Engineer: The binder covers two helical stretches of the target and the loops beside them. The target is a tautomerase cis-CaaD-like domain-containing protein from Mytilinidiaceae, and the binder is a 92-residue minibinder.

Target: MPFYDIHHHFPLDQTQRGEIASRITALHCTHFTTPSLFLNIRFTQDDAKNISTYVGGERVGINYIHAHIRPRKTPADSEVRELYNSLIIQIAAIWQDILGYSAYRETGSLETPMNPHSVFVLDDIAAGYEQGFLLPEAGGDKRWIEENMREFERRANAEAPCEDHDMQRLVKEIHAREDLS

Starting binder: SSFDLFLPAYFKKNNYYYFFFYIRNRRTGTGFFITIKVKPGESEEEARARLEKRFRALAADEDDIDDAEFEELWAELARALERLLELLRRRR

Predicted starting complex, target first:
């Protein structure tokens, strides 16, 4: 139930955006117990004529990623930090794998403004609403699925003109993912 | 349209390992997600049967998968499962 806000200075085509989004979706699903329907990813390119980002007091065009997620409850802050650091490192690796090779073919160098300047995890989704449902606390997804499964199925089985293809895909995913049941 | 198996992997959650399979339609970017919990003492054949059951259920509703593409994707999934089981066995 995250929101990945991806800001880039380097232009990305539709194929590159699709590959990044697919990789982040897979990464988030394997790090957290999250149905893919509730992953939100947005790409925003800065205006090359109106760069508004500053680093060290200097105006620069950079790529950066803000991963907005729900706050985690844990007895140990170090466990939360390790989880977030693992996510951050893998997001940066995804970017480099997809875009670093493209920049290399064009310039012959892997040292490039193509890399993410920063990746931040913001555990700031205190509450949310998606697809007509109030979101559970982080870690409560399996119970929340159980509590709402009848409503998911009711909407997935709705007849025309009220067909709900998103709920149909959600119900199929829940049945196919043993980590969600 | 053409589907592929996108970056099969394993992960650990709540003291269990899971295998993750993402079957993606390259044309539309849509896809299906399967996870298989690694069960102690389960043979490769038993894990394969659980994966096959889930793949068949997902593929049955997909108009863009014909019999030939189904068999090709299933062969890829079965090879990916074997590889992930071997990787996990070496890690332990």
């Amino acid at each position: 139930m995250p929101f990945y806000d991806i800001h880039h200075h380097f232009p990305l085509d539709q194929t590159q955006r699709g590959e990044i989004a697919s990789r982040i979706t897979a990464l988030h699903c394997t790090h957290f117990t999250t149905p893919s329907l509730f992953l939100n990813i947005r790409f925003t390119q800065d205006d090359a004529k109106n760069i508004s980002t500053y680093v060290g007091g200097e105006r620069v065009g950079i790529n950066y990623i803000h991963a907005h997620i729900r706050p985690r409850k844990t007895p140990a802050d170090s466990e939360v930090r390790e989880l977030y650091n693992s996510l951050i490192i893998q997001i940066a690796a995804i970017w480099q794998d997809i875009l670093g090779y493209s920049a290399y073919r064009e310039t012959g160098s892997l040292e490039t403004p193509m890399n993410p300047h920063s990746v931040f995890v913001l555990d700031d989704i205190a509450a949310g609403y998606e697809q007509g449902f109030l979101l559970p606390e982080a870690g409560g997804d399996k119970r929340w699925i159980e509590e709402n499964m009848r409503e998911f199925e009711r909407r997935a089985n709705a007849e025309a003109p009220c067909e709900d293809h998103d709920m149909q895909r959600l119900v199929k995913e829940i049945h196919a993912r043993e980590d969600l049941s | 349209s053409s589907f592929d198996l996108f970056l099969p992997a394993y992960f650990k959650k709540n003291n269990y390992y899971y295998f993750f399979f993402y079957i993606r339609n390259r044309r539309t970017g849509t896809g299906f997600f399967i996870t298989i919990k690694v069960k102690p003492g389960e043979s490769e054949e038993e894990a394969r049967a659980r994966l096959e059951k889930r793949f068949r259920a997902l593929a049955a509703d997909e108009d863009d998968i014909d019999d030939a593409e189904f068999e090709e994707l299933w062969a890829e999934l079965a090879r990916a499962l074997e590889r992930l089981l071997e990787l996990l066995r070496r890690r332990r």

Analyst: All structures and effects here come from prediction, and real binding may differ. The binder's strands and nearby loop lie against target residues Glu19 to Ser36, while its fourth strand and first helix meet the target's Lys172 to Asp179. Each round is compared with the parent, the best design so far.

Engineer: What happens with Phe6Tyr and Pro8Phe in the loop, plus Phe33Leu in the fourth strand?

Analyst: The modelled interface deteriorates sharply. In the parent, Phe6 rests on the target's Ser22 and Arg23, Pro8 has no steady contact, and Phe33 lies against target Thr25, Ser36, Glu173 and Arg177. The variant cannot be placed reliably, and no single edit can be blamed.

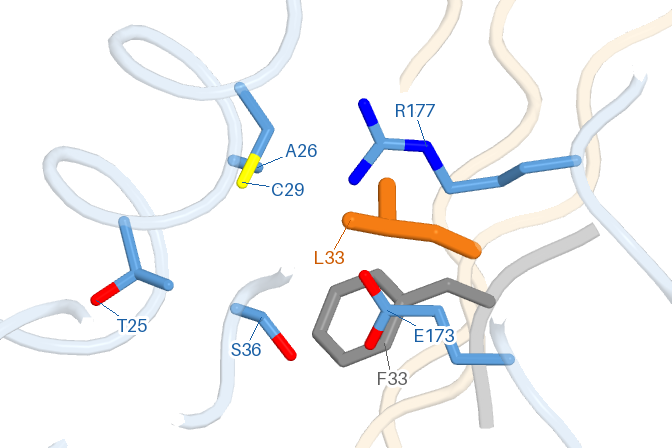
Phe33Leu near target Thr25, Ser36, Glu173 and Arg177, with the old side chain gray, the new one orange and target residues blue. These views use one predicted model apiece and draw its polar contacts as dashes; the discussion ignores those that don't recur across predictions.

Engineer: And Arg50Lys, in the first helix?

Analyst: This is expected to be a weaker binder. Arg50 forms a salt bridge with target Glu178, which lysine hardly reaches, and the binder's Leu58 loses target Lys172. Arginine's length and broad charged tip probably matter beyond charge alone.

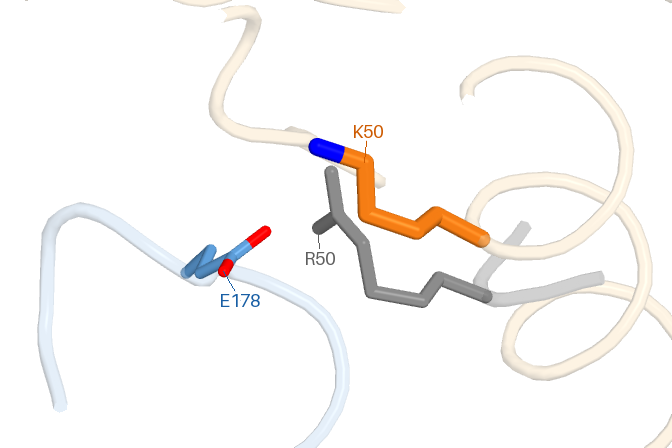
Arg50Lys beside target Glu178.

Engineer: What about Lys37Ser, in the fourth strand?

Analyst: It is expected to reduce affinity greatly. Lys37 lies against target Glu178 and hydrogen-bonds to it through the backbone, while the variant has no dependable placement. Serine retains a backbone, so the long, positive side chain may be what suits this acidic spot.

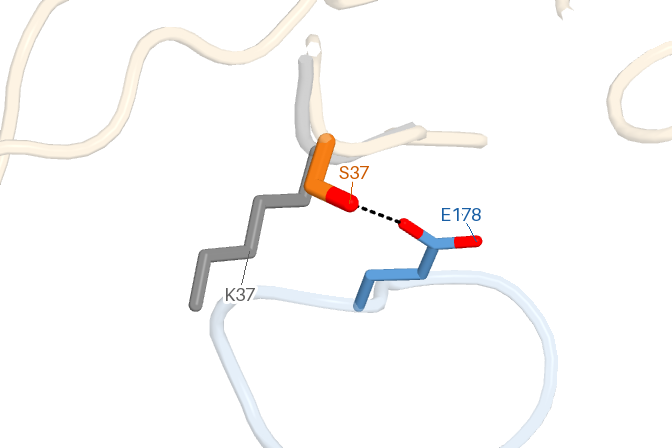
Lys37Ser beside target Glu178.

Engineer: How do Lys13Arg, Phe33Leu and Thr35Ser fare together?

Analyst: The modelled interface improves, making this the parent. In the second strand, Lys13 only hydrogen-bonds to target Thr33. Arg13 keeps that bond, bonds to the backbone of target Thr30 and Phe32, and forms a salt bridge with Asp179, despite the like charge of Arg177 nearby. Leu33 sits against target Cys29 and Arg177, and Ser35 preserves threonine's hydrogen bonds to target Ala176, Glu178 and Asp179. Arginine's many hydrogen-bond donors are a plausible reason, but the edits share the credit.

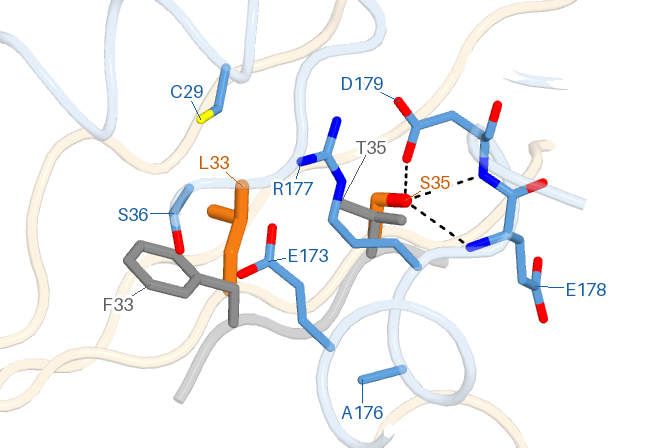
Thr35Ser and Phe33Leu near target Cys29 and Ala176 to Asp179.

Engineer: What comes of Phe20Tyr and Arg24Lys in the third strand, with Arg50Leu?

Analyst: A much weaker binder is expected, with no reliable binding position. In the parent, Phe20 contacts target Thr30 and Asp179, Arg24 hydrogen-bonds to target Ser22, and Arg50 pairs with Glu178. Leucine cannot make that salt bridge, though the other edits may contribute too.

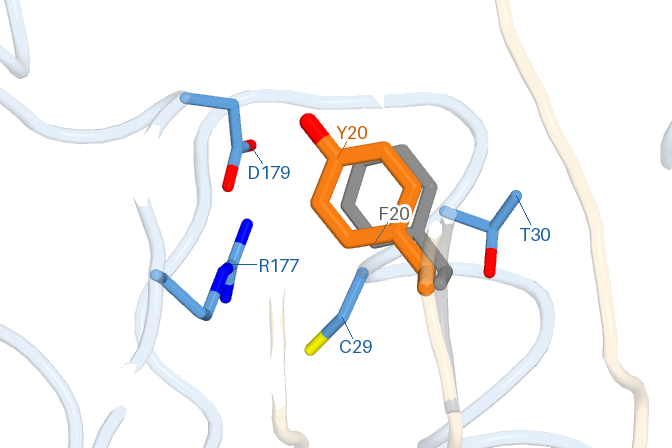
Phe20Tyr near target Thr30 and Asp179, with the variant overlaid on the parent's pose.

Engineer: And Asp4Asn, in the first strand?

Analyst: The edit is expected to reduce affinity. Neither residue holds a steady target contact. Elsewhere, Arg13 gains a bond to the backbone of target Cys29 and Phe11 loses target Thr30, but these shifts offer no clear explanation.

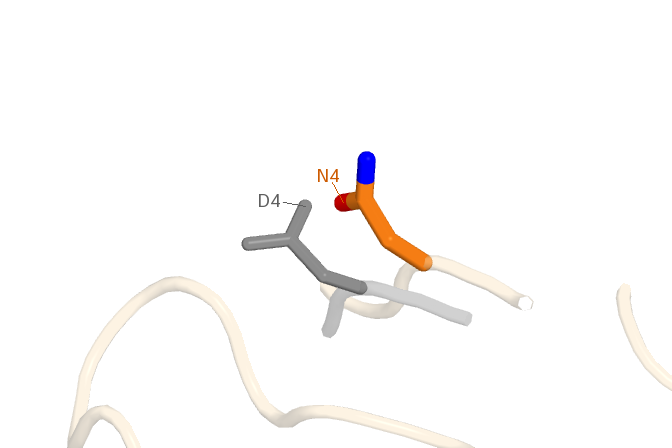
Asp4Asn, with no target residue close enough to draw.

Engineer: What do Leu7Ile, Arg13His and Arg50His do?

Analyst: The modelled interface deteriorates badly. Leu7 touches target Ala26 and Leu27, whereas Ile7 has no steady partner. His13 loses arginine's whole network, and His50 hydrogen-bonds to target Glu178 in place of the salt bridge. Histidine, shorter and mostly uncharged, seems a poor substitute for arginine here.

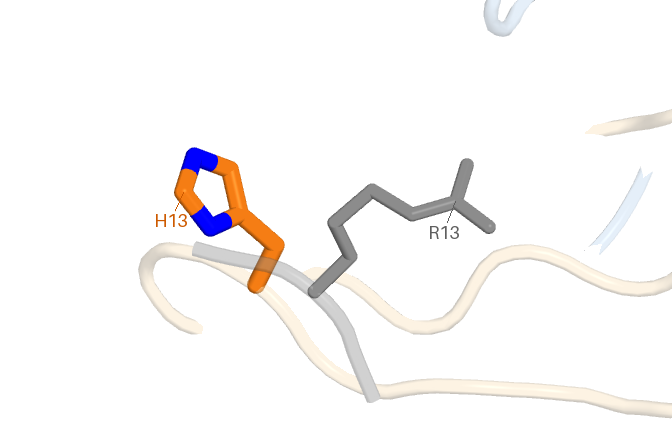
Arg13His, with the parent overlaid on the variant's pose and no target residue close enough to draw.

Engineer: How about Phe6Tyr, Tyr22Ile and Ile34Glu?

Analyst: They are expected to reduce affinity severely, and the placement becomes uncertain. The parent's Phe6 meets target Arg23, its third-strand Tyr22 covers Ser22 and Ala26, and its fourth-strand Ile34 grazes Ala176 and Arg177. Losing a ring or putting charge on a hydrophobic strand position could each be costly.

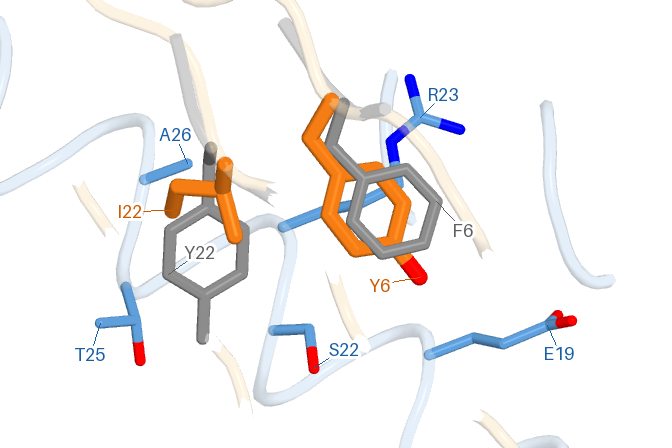
Phe6Tyr and Tyr22Ile near target Ser22, Arg23 and Ala26.

Engineer: And Arg13Leu, with Thr30Gln and Ile34Leu in the fourth strand?

Analyst: This is expected to be a far weaker binder, without a trustworthy pose. Leucine's side chain can make none of Arg13's polar bonds, a likely cost. The binder's own Thr30, which touches target Arg169 in the parent, changes too, as does Ile34, so the cause is not isolated.

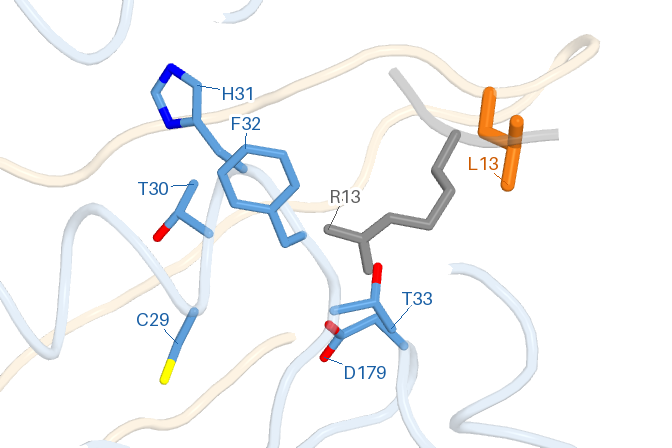
Arg13Leu near target Thr30, Phe32, Thr33 and Asp179.

Engineer: What follows from Phe6His, Arg13Gln and Leu58Ile?

Analyst: The modelled interface deteriorates greatly. His6 keeps the contact with target Arg23, and helical Ile58 brushes Ala176 where leucine has no steady contact. Gln13 only skims target Thr33, without the backbone bonds or salt bridge. That suggests polarity cannot replace arginine's reach and charge.

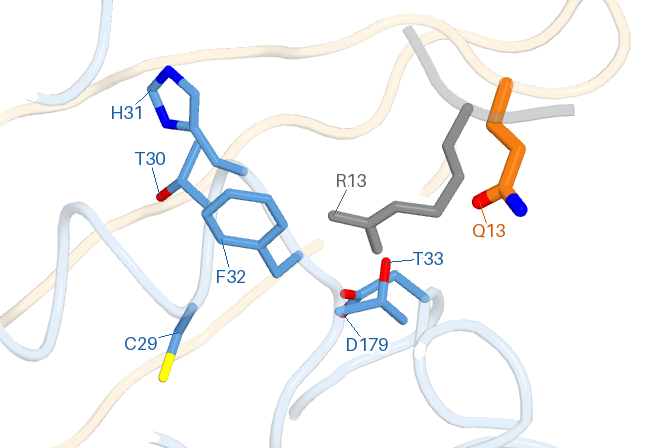
Arg13Gln near target Thr30, Phe32, Thr33 and Asp179.

Engineer: What about Phe6Tyr, Phe20Asn and Arg24Glu?

Analyst: Affinity is expected to fall steeply, and no convincing pose emerges. Asn20 removes the ring lying on target Thr30 and Asp179, and Glu24 reverses a charge near target Glu19. Either might hurt, as might Tyr6, which appears only in heavy losses but never alone.

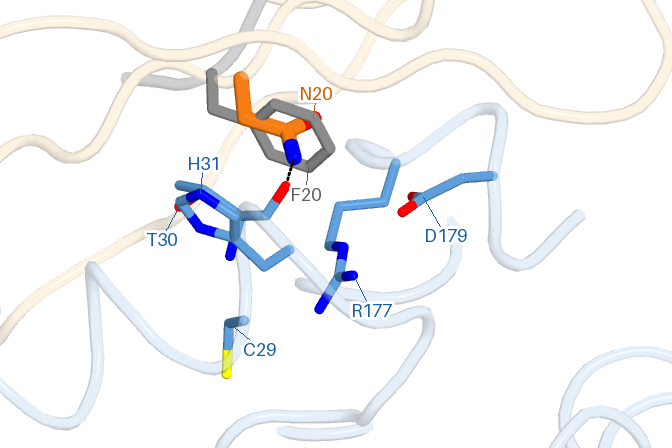
Phe20Asn near target Thr30 and Asp179.

Engineer: And the strand edits Phe11Leu, Ile34Val and Ile36Thr?

Analyst: The modelled interface holds about level, and the parent stays. Leu11 keeps target Thr30 but loses His31, Val34 settles against Ala176, and Thr36 has less contact with Glu178 than isoleucine. Gains elsewhere, including Phe6 on target Glu19, may offset the losses.

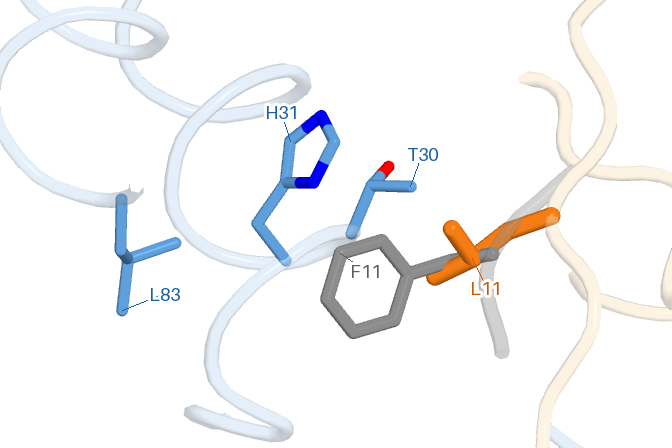
Phe11Leu near target Thr30 and His31.

Engineer: What does Tyr18Phe do in the third strand?

Analyst: It is expected to give a weaker binder. Both rings lie against target Glu178 and Asp179, but Arg13 loses its hold on target Phe32. The hydroxyl may help organize this polar corner indirectly.

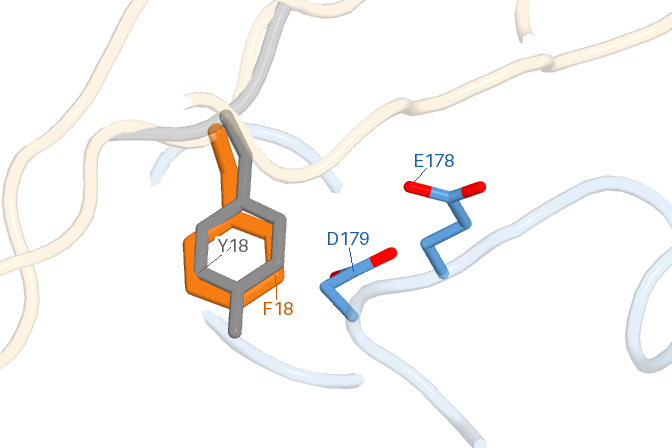
Tyr18Phe beside target Glu178 and Asp179.

Engineer: And Ala9Leu, in the second strand?

Analyst: The modelled interface deteriorates markedly. Alanine just brushes target Thr30, while leucine presses on Ala26 and Thr30. However, Leu7 loses Ala26, and Phe11 loses Thr30 and His31. The extra bulk seems to displace its neighbours from the target's helix.

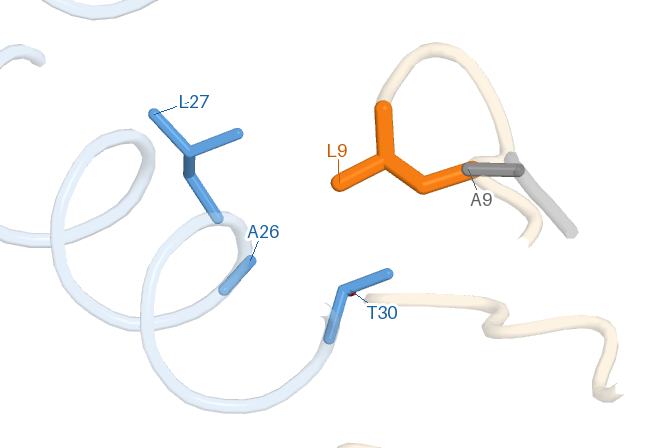
Ala9Leu near target Ala26, Leu27 and Thr30.

Engineer: How does Phe20Trp fare?

Analyst: A large drop in affinity is expected. Phenylalanine fits against target Thr30 and Asp179, but the tryptophan variant finds no secure position. Since the tyrosine and asparagine variants also lose, albeit with other edits, this site may need a nonpolar ring of phenylalanine's size.

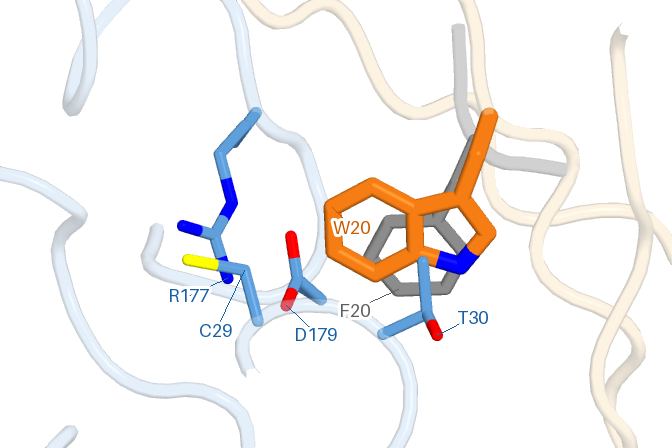
Phe20Trp near target Cys29, Thr30, Arg177 and Asp179.

Engineer: What about Leu7Lys, Leu33Met and Asp61Glu?

Analyst: Together they are expected to enhance affinity, and all pass into the new parent. Flexible Met33 adds target Ala26 to leucine's contacts with Cys29 and Arg177. Lys7 gives up Ala26 and Leu27, while Phe6 picks up Ala26. In the loop after the first helix, Glu61 still touches target Lys172 but loses aspartate's salt bridge. Better packing around Ala26 may outweigh the losses, though no edit is isolated.

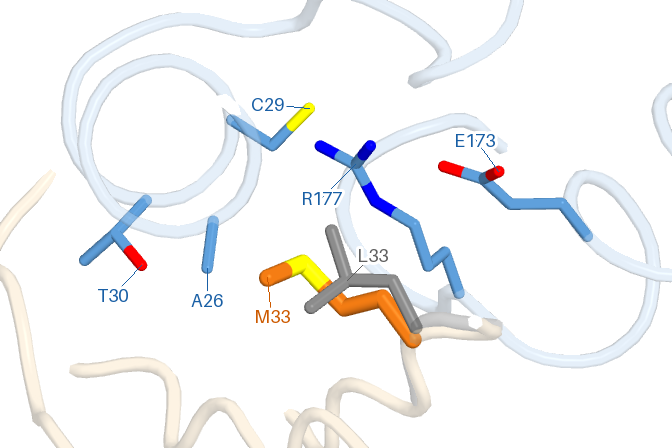
Leu33Met near target Ala26, Cys29 and Arg177.

Engineer: And Ala57Ile, in the first helix?

Analyst: This is expected to be a stronger binder, and it becomes the parent. Alanine has no steady contact, whereas isoleucine reaches target Lys172 and His175, probably covering the lysine's hydrocarbon stem and the histidine ring. The gain comes even though Met33 loses Cys29 and Glu61 loses Lys172.

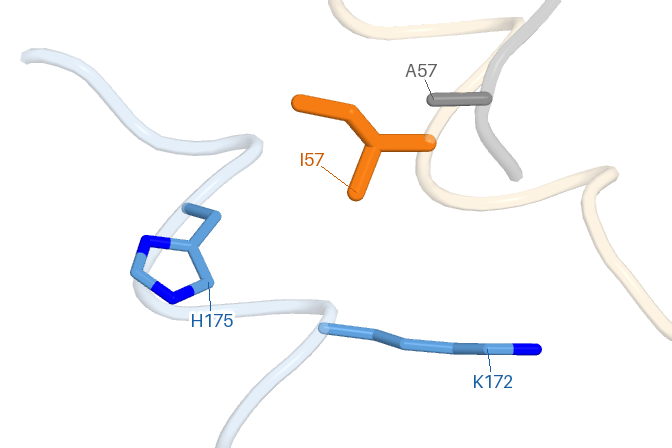
Ala57Ile beside target Lys172 and His175.

Engineer: Which design is best overall?

Analyst: That one, carrying Leu7Lys, Lys13Arg, Phe33Met, Thr35Ser, Ala57Ile and Asp61Glu. Its interface is confidently modelled, and it is expected to be a much stronger binder than the start.

Final binder: SSFDLFKPAYFKRNNYYYFFFYIRNRRTGTGFMISIKVKPGESEEEARARLEKRFRILAAEEDDIDDAEFEELWAELARALERLLELLRRRR

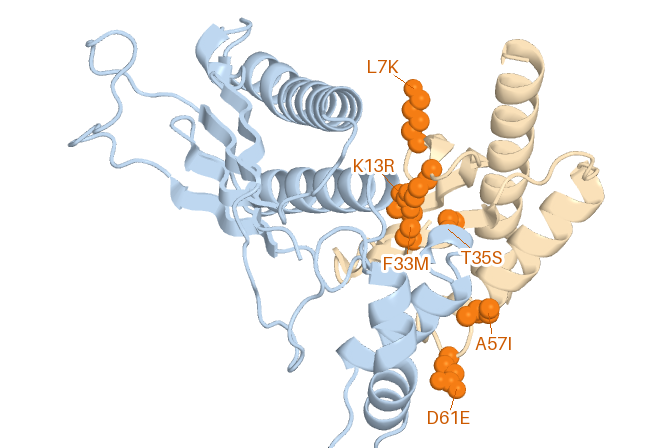
The final complex, with the target pale blue, the binder pale orange and side chains that differ from the start as orange spheres.

Engineer: So what does this target want from a binder?

Analyst: The predictions favor long, positive side chains around the target's acidic Glu178 and Asp179: binder Arg13, Lys37, Arg50 and Arg54. Beside them, Ser35 pairs with the target's backbone and Tyr18 is preferred with its hydroxyl. They also favor fitted nonpolar packing, with binder Phe6 and Met33 on target Ala26, Phe20 on Thr30, and Ile57 on Lys172 and His175.

The predictions argue against shortening or neutralizing binder positions 13, 37 and 50, adding bulk at 9 or 20, and swapping Asp4 for asparagine. Extra hydrophobic bulk appears to pay where it reaches open target surface without pushing neighbours off.